# Shaping a nanobody against a MerR family protein

A proline sits in a helix on our target, a bacterial MerR HTH family regulatory protein, and three side chains of the starting nanobody gather around its small, nonpolar ring. Every structure and outcome here is a model's prediction, plausible but untested by experiment.

Target: MSTMQTELIIVSEYCQKCHIEPSFIEMLEEGGLINVRTEAGKHYLLVSELPNVERYSRMYYDLSINMEGIDAIHHMLERMDDMRREITSLRKQLLLFREREIEEADW

Starting nanobody: DVQLVESGGGLVQPGGSLRLSCAASESSSSLTYVAWYRQGPGEQRELVAVILGRDFAIYADSVKGRFTISRDNAKNMVYLLMSNLRPEDTAVYYCNRLQNGPWGQGTQVTVSS

Numbering runs sequentially along each chain, with no antibody scheme. That proline is target P51, and it meets binder Y33 from the CDR1 loop and L98 and Q99 from CDR3. The binder's CDR2 reaches target I9, Y14, C18, L50 and E54. Each candidate is made from, and compared with, the best design so far: the parent. Changes always refer to the binder.

1. Will I58->T and N100->F let the binder engage the target more strongly? No, less strongly, the model predicts. In the parent, I58 rests against target I9 and Y14, while N100 has no steady partner. Smaller, polar threonine may cover that greasy patch poorly, though the two changes are not tested apart.

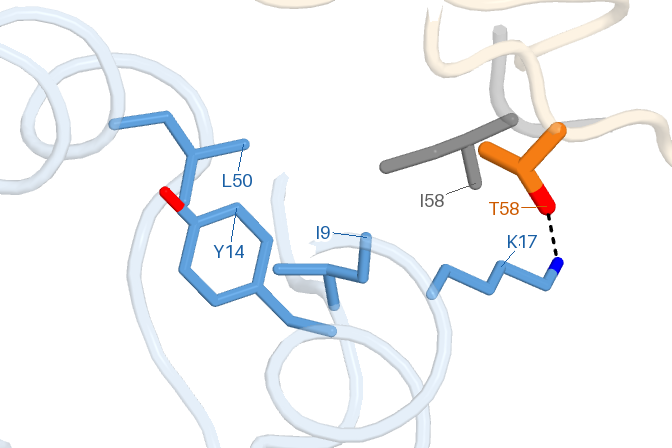
I58->T, with the old side chain gray, the new one orange, and target I9, Y14, K17 and L50 blue. In every panel, a dashed line is a polar contact in that particular model; some don't hold up in repeat predictions, and the text doesn't count them.

2. Do Y33->M, L52->I and F56->I compromise binding relative to the parent? Yes, predicted binding suffers. The original residues touch target P51 and E54, L50, and C18, respectively. Methionine cannot reproduce tyrosine's hydrogen bond to target E54, but the candidate has no reliable placement, so the cause stays open.

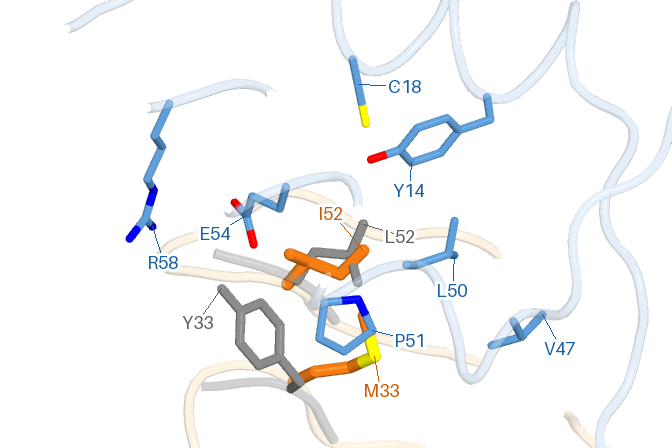
Y33->M and L52->I, overlaid on the parent's pose near target L50, P51 and E54.

3. Where do L52->I, F56->L and N100->S belong: stronger binder, weaker binder or no change? Weaker binder, as modelled. Both CDR2 replacements stay hydrophobic, so shape may matter where the parent meets target L50 and C18.

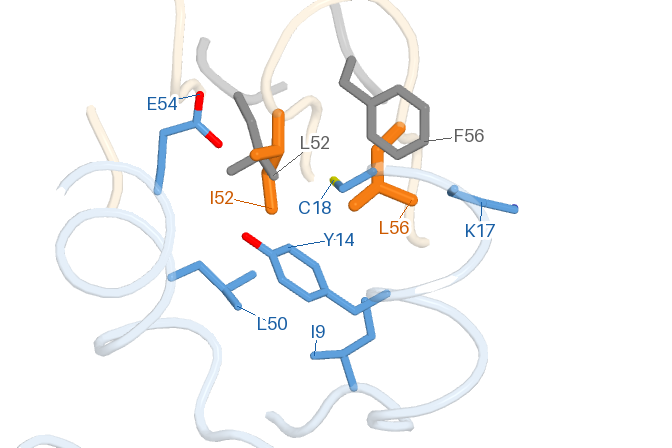
F56->L and L52->I beside target Y14, C18 and L50.

4. Would R54->Y, L98->I and Q99->E be expected to raise or lower binding? Lower it, most likely. Removing binder R54 should ease its repulsion with target R58, but the other changes alter two neighbours of target P51. One of them, Q99, also hydrogen-bonds to target N52 and may be poorly replaced by an acid.

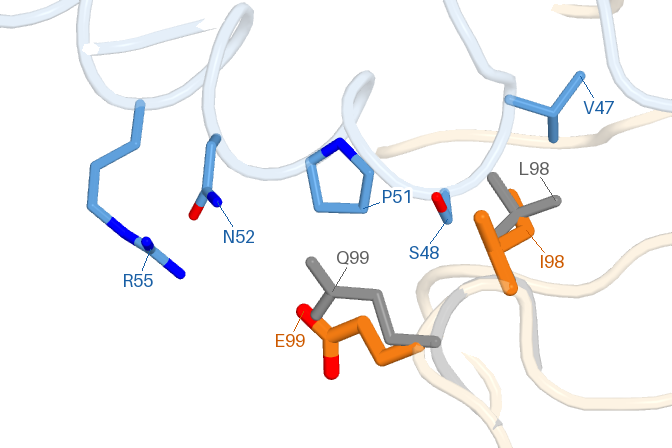
L98->I and Q99->E near target V47, P51 and N52.

5. Are Y33->V, L52->Y and G53->S likely to strengthen binding? No, they probably weaken it. The parent's L52 lies against target L50, and its G53 backbone bonds to target E54. A bulky ring next to a newly added side chain could crowd this turn, though no dependable structure confirms it.

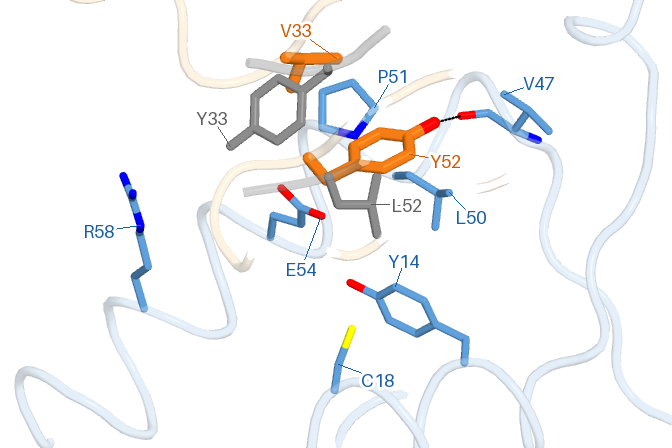
L52->Y and Y33->V with target L50, P51 and E54.

6. Will L52->Y, G53->Y and F56->A give the binder a firmer hold? No, a looser one is predicted. Two large rings arrive where the parent meets target L50 and E54, while alanine removes most of the side chain covering target C18. Crowding and lost contact are both plausible causes.

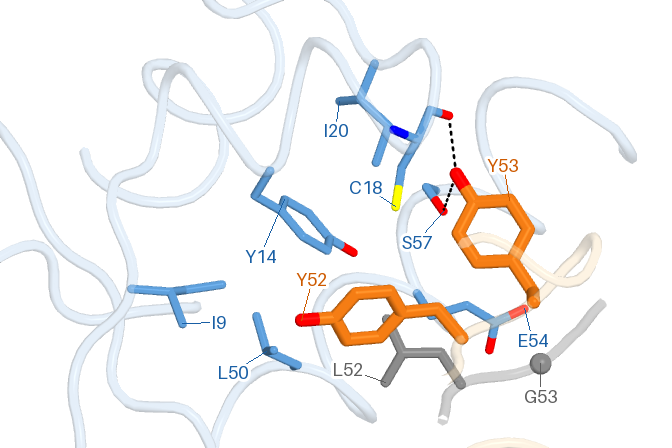
L52->Y and G53->Y near target Y14, L50 and E54.

7. Do V50->F, R54->D and F56->W compromise binding? Yes, according to the model. Aspartate ought to suit the positive target R58. However, binder V50 already grazes target V47 and binder F56 touches target C18, so larger replacements may lack room.

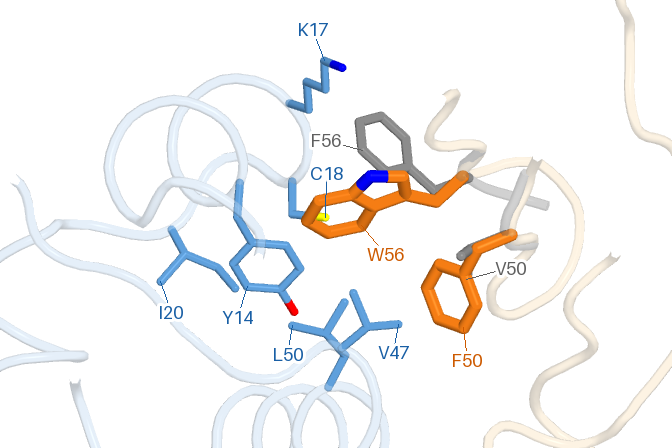
F56->W and V50->F, overlaid on the parent's pose near target C18, V47 and L50.

8. Do Y33->R, F56->L and N100->F make a stronger binder, a weaker one or no difference? A weaker one, by prediction. Arginine could in principle pair with target E54, but it gives up the ring lying on target P51, and no trustworthy new arrangement emerges.

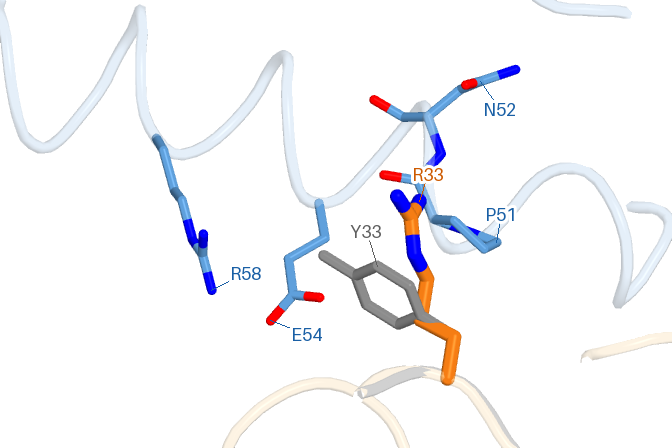
Y33->R, overlaid on the parent's pose near target P51, E54 and R58.

9. Should we expect V50->W, F56->A and L98->F to raise or lower binding? Lower it, most likely. Binder V50 and L98 both approach target V47, so enlarging them together may overfill that space, while alanine offers target C18 little surface.

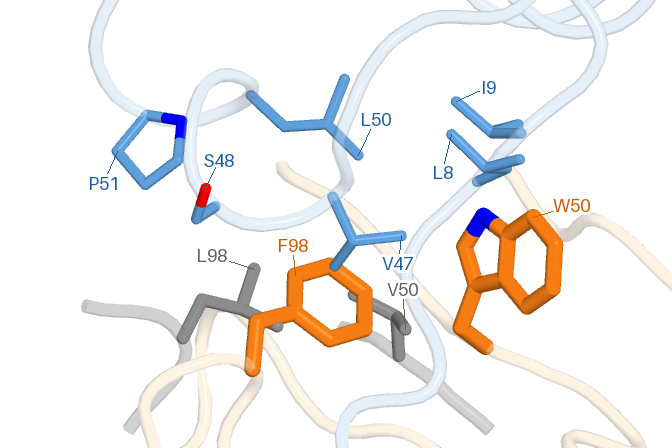
L98->F and V50->W around target V47, L50 and P51.

10. Are F56->W and Q99->R likely to strengthen binding? No, they probably weaken it. Both enlarge residues already in contact, F56 with target C18 and Q99 with target P51 and N52. The extra bulk or the new charge may fit badly. The starting design remains the parent.

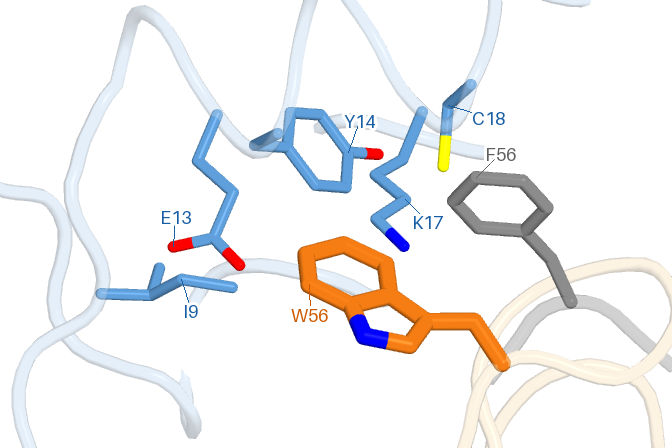
F56->W beside target Y14, K17 and C18.

11. Will Y33->V, F56->V and Q99->N let the binder engage more strongly? Yes, more strongly in the model, and this candidate becomes the parent. V33 keeps contact with target P51 and E54 without the hydrogen bond, V56 reaches target K17 as well as C18, and N99 has no steady partner. The binder shifts, bringing its L47 and I58 onto target M4 and ending the close approach of its R54 to target R58. Three smaller side chains may allow a better seating, but none can be credited alone.

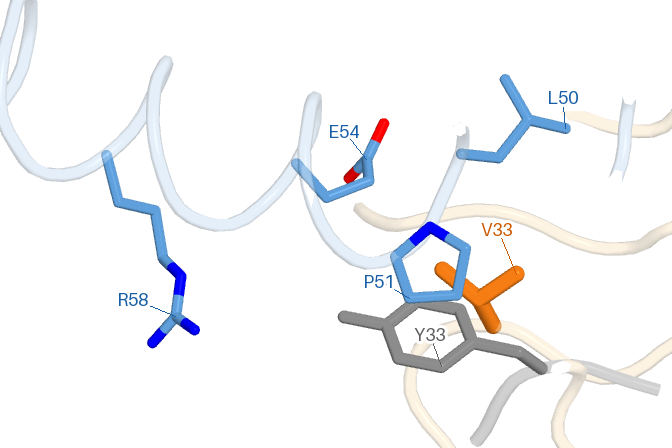
Y33->V with target L50, P51 and E54.

12. Do V50->I, Y59->R and R97->K compromise binding? No, they are predicted to match the parent, which stays. I50 settles against target V47 and L50, which valine only brushes. R59 loses a faint contact with target M4, and K97 skims target P51 as arginine does. The added packing brings no evident net gain.

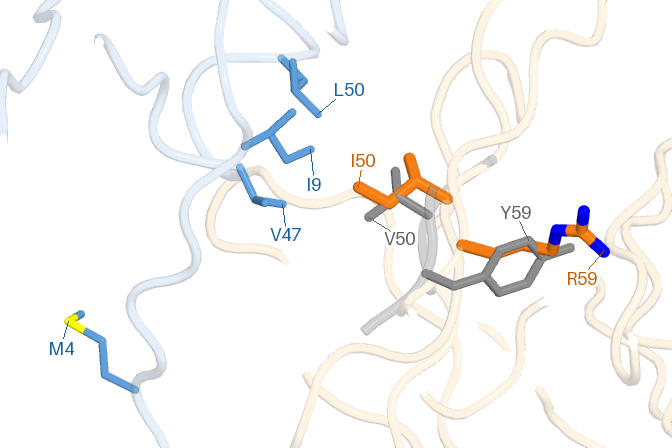
V50->I and Y59->R near target M4, V47 and L50.

13. Which bin fits L52->S, G53->P and V56->F: stronger, weaker or no change? No change in predicted binding, so the parent is kept. Serine gives up leucine's close fit with target Y14, L50 and E54, while phenylalanine adds target I9 and Y14. Proline trades a backbone hydrogen bond to target E54 for packing. As the binder shifts, its R54 forms a salt bridge with that glutamate and its L47 leaves target V47. Gains and losses seem to cancel.

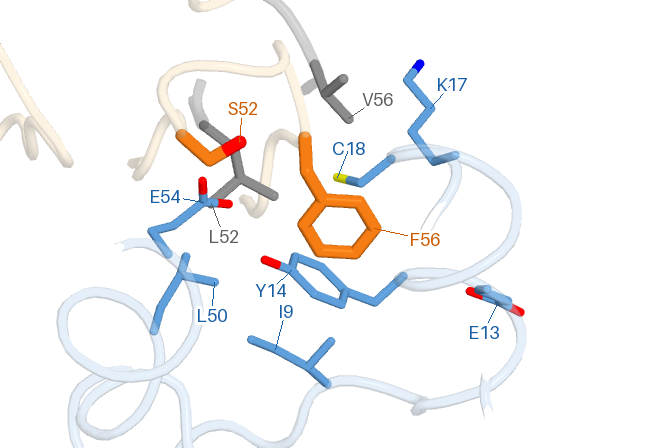
V56->F and L52->S among target I9, Y14, C18 and L50.

14. Would L52->Y, G53->K and Y59->S be expected to raise or lower binding? Lower it, most likely, and by a lot. The parent's L52 nestles among target Y14, L50 and E54, with G53 bonded to that glutamate. Tyrosine and lysine may be too large here, however attractive lysine's charge looks.

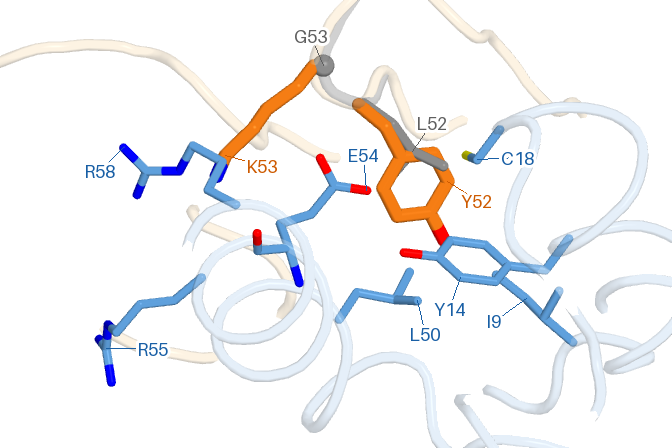
L52->Y and G53->K, overlaid on the parent's pose near target Y14, L50 and E54.

15. Are V33->I, L52->V and I58->L likely to strengthen binding? No, they probably weaken it greatly. These mild-looking swaps reshape three contacts at once, around target P51, L50 and I9 respectively. With no credible placement to inspect, we can only infer that staying hydrophobic is not enough.

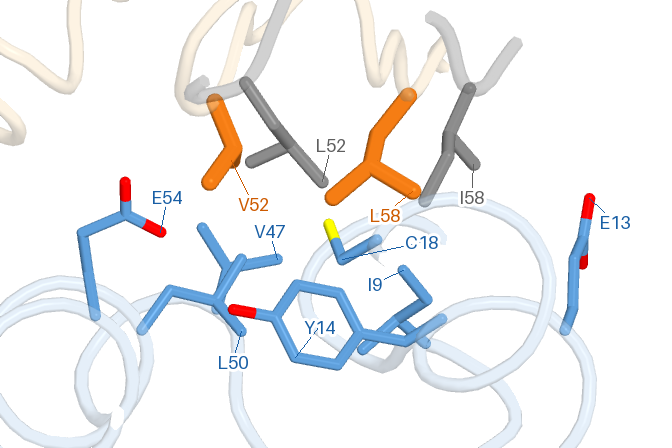
L52->V and I58->L near target I9, Y14 and L50.

16. Will G53->P, I58->F and L98->I give the binder a firmer hold? Yes, a firmer one is predicted, and all three carry forward. Where I58 touches target M4 and I9, the broad ring of F58 spans target I9, E13, Y14 and K17. P53 leans on target E54 in place of glycine's hydrogen bond. I98 keeps target V47 and P51 and adds S48, whose backbone now bonds to binder N99. Wider coverage by both loops may explain the shared gain.

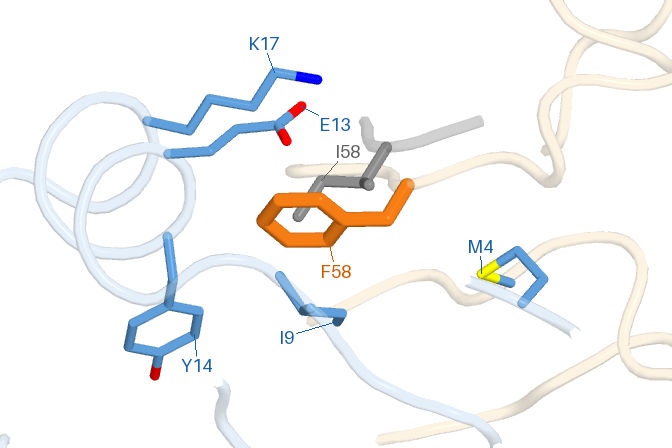
I58->F with target I9, E13, Y14 and K17.

17. Do D55->G and A57->G compromise binding? No, they are a predicted improvement, and both are kept. Binder position 55 has no steady contact before or after, and position 57 retains its backbone hydrogen bond to target K17. The contacts do not explain the gain; perhaps glycine lets the loop bend more comfortably.

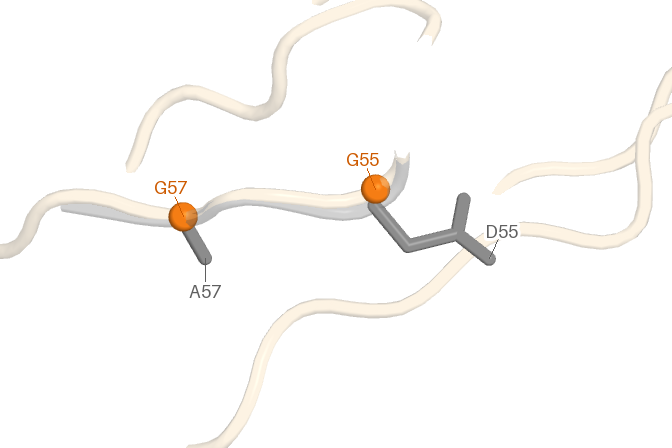
D55->G and A57->G, with no target residue close enough to draw.

Candidate 17 is the best design overall, combining the changes from candidates 11, 16 and 17. Its predicted binding is far better than the start's, though its modelled interface is only moderately confident.

Final nanobody: DVQLVESGGGLVQPGGSLRLSCAASESSSSLTVVAWYRQGPGEQRELVAVILPRGVGFYADSVKGRFTISRDNAKNMVYLLMSNLRPEDTAVYYCNRINNGPWGQGTQVTVSS

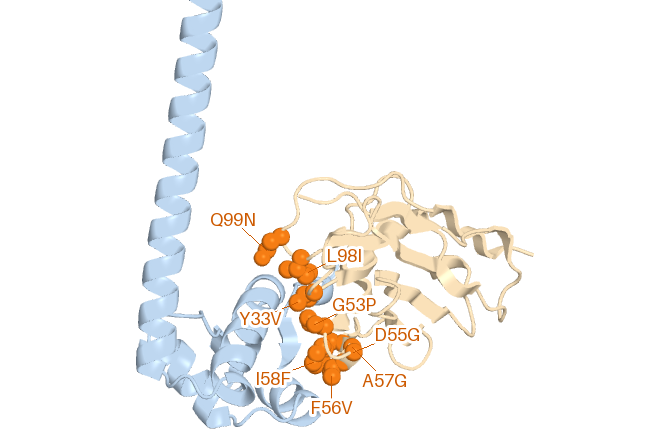
The final complex, with the target pale blue, the binder pale orange and side chains that differ from the start as orange spheres.

So what does this target want? The predictions favor compact, branched hydrophobic residues around its proline: binder V33 on target L50 and P51, and binder I98 on target V47, S48 and P51, with the small amide N99 bonding to the target S48 backbone. Framework L47 adds contact with target E7 and V47.

CDR2 carries most of the rest. The favored arrangement has leucine at 52 among target Y14, L50 and E54, valine at 56 against target K17 and C18, and an aromatic ring at 58 across target I9, E13, Y14 and K17. Binder P53 and R54 meet target E54 through packing and a salt bridge, and glycines suit binder positions 55 and 57.

The predictions lean against aromatic bulk at binder positions 50 and 52, tryptophan or alanine at 56, and several simultaneous shape swaps at established contacts. Those warnings come from grouped changes, so hold them loosely: Y33->V and L98->I each appear in a losing candidate, and both end up in the best design.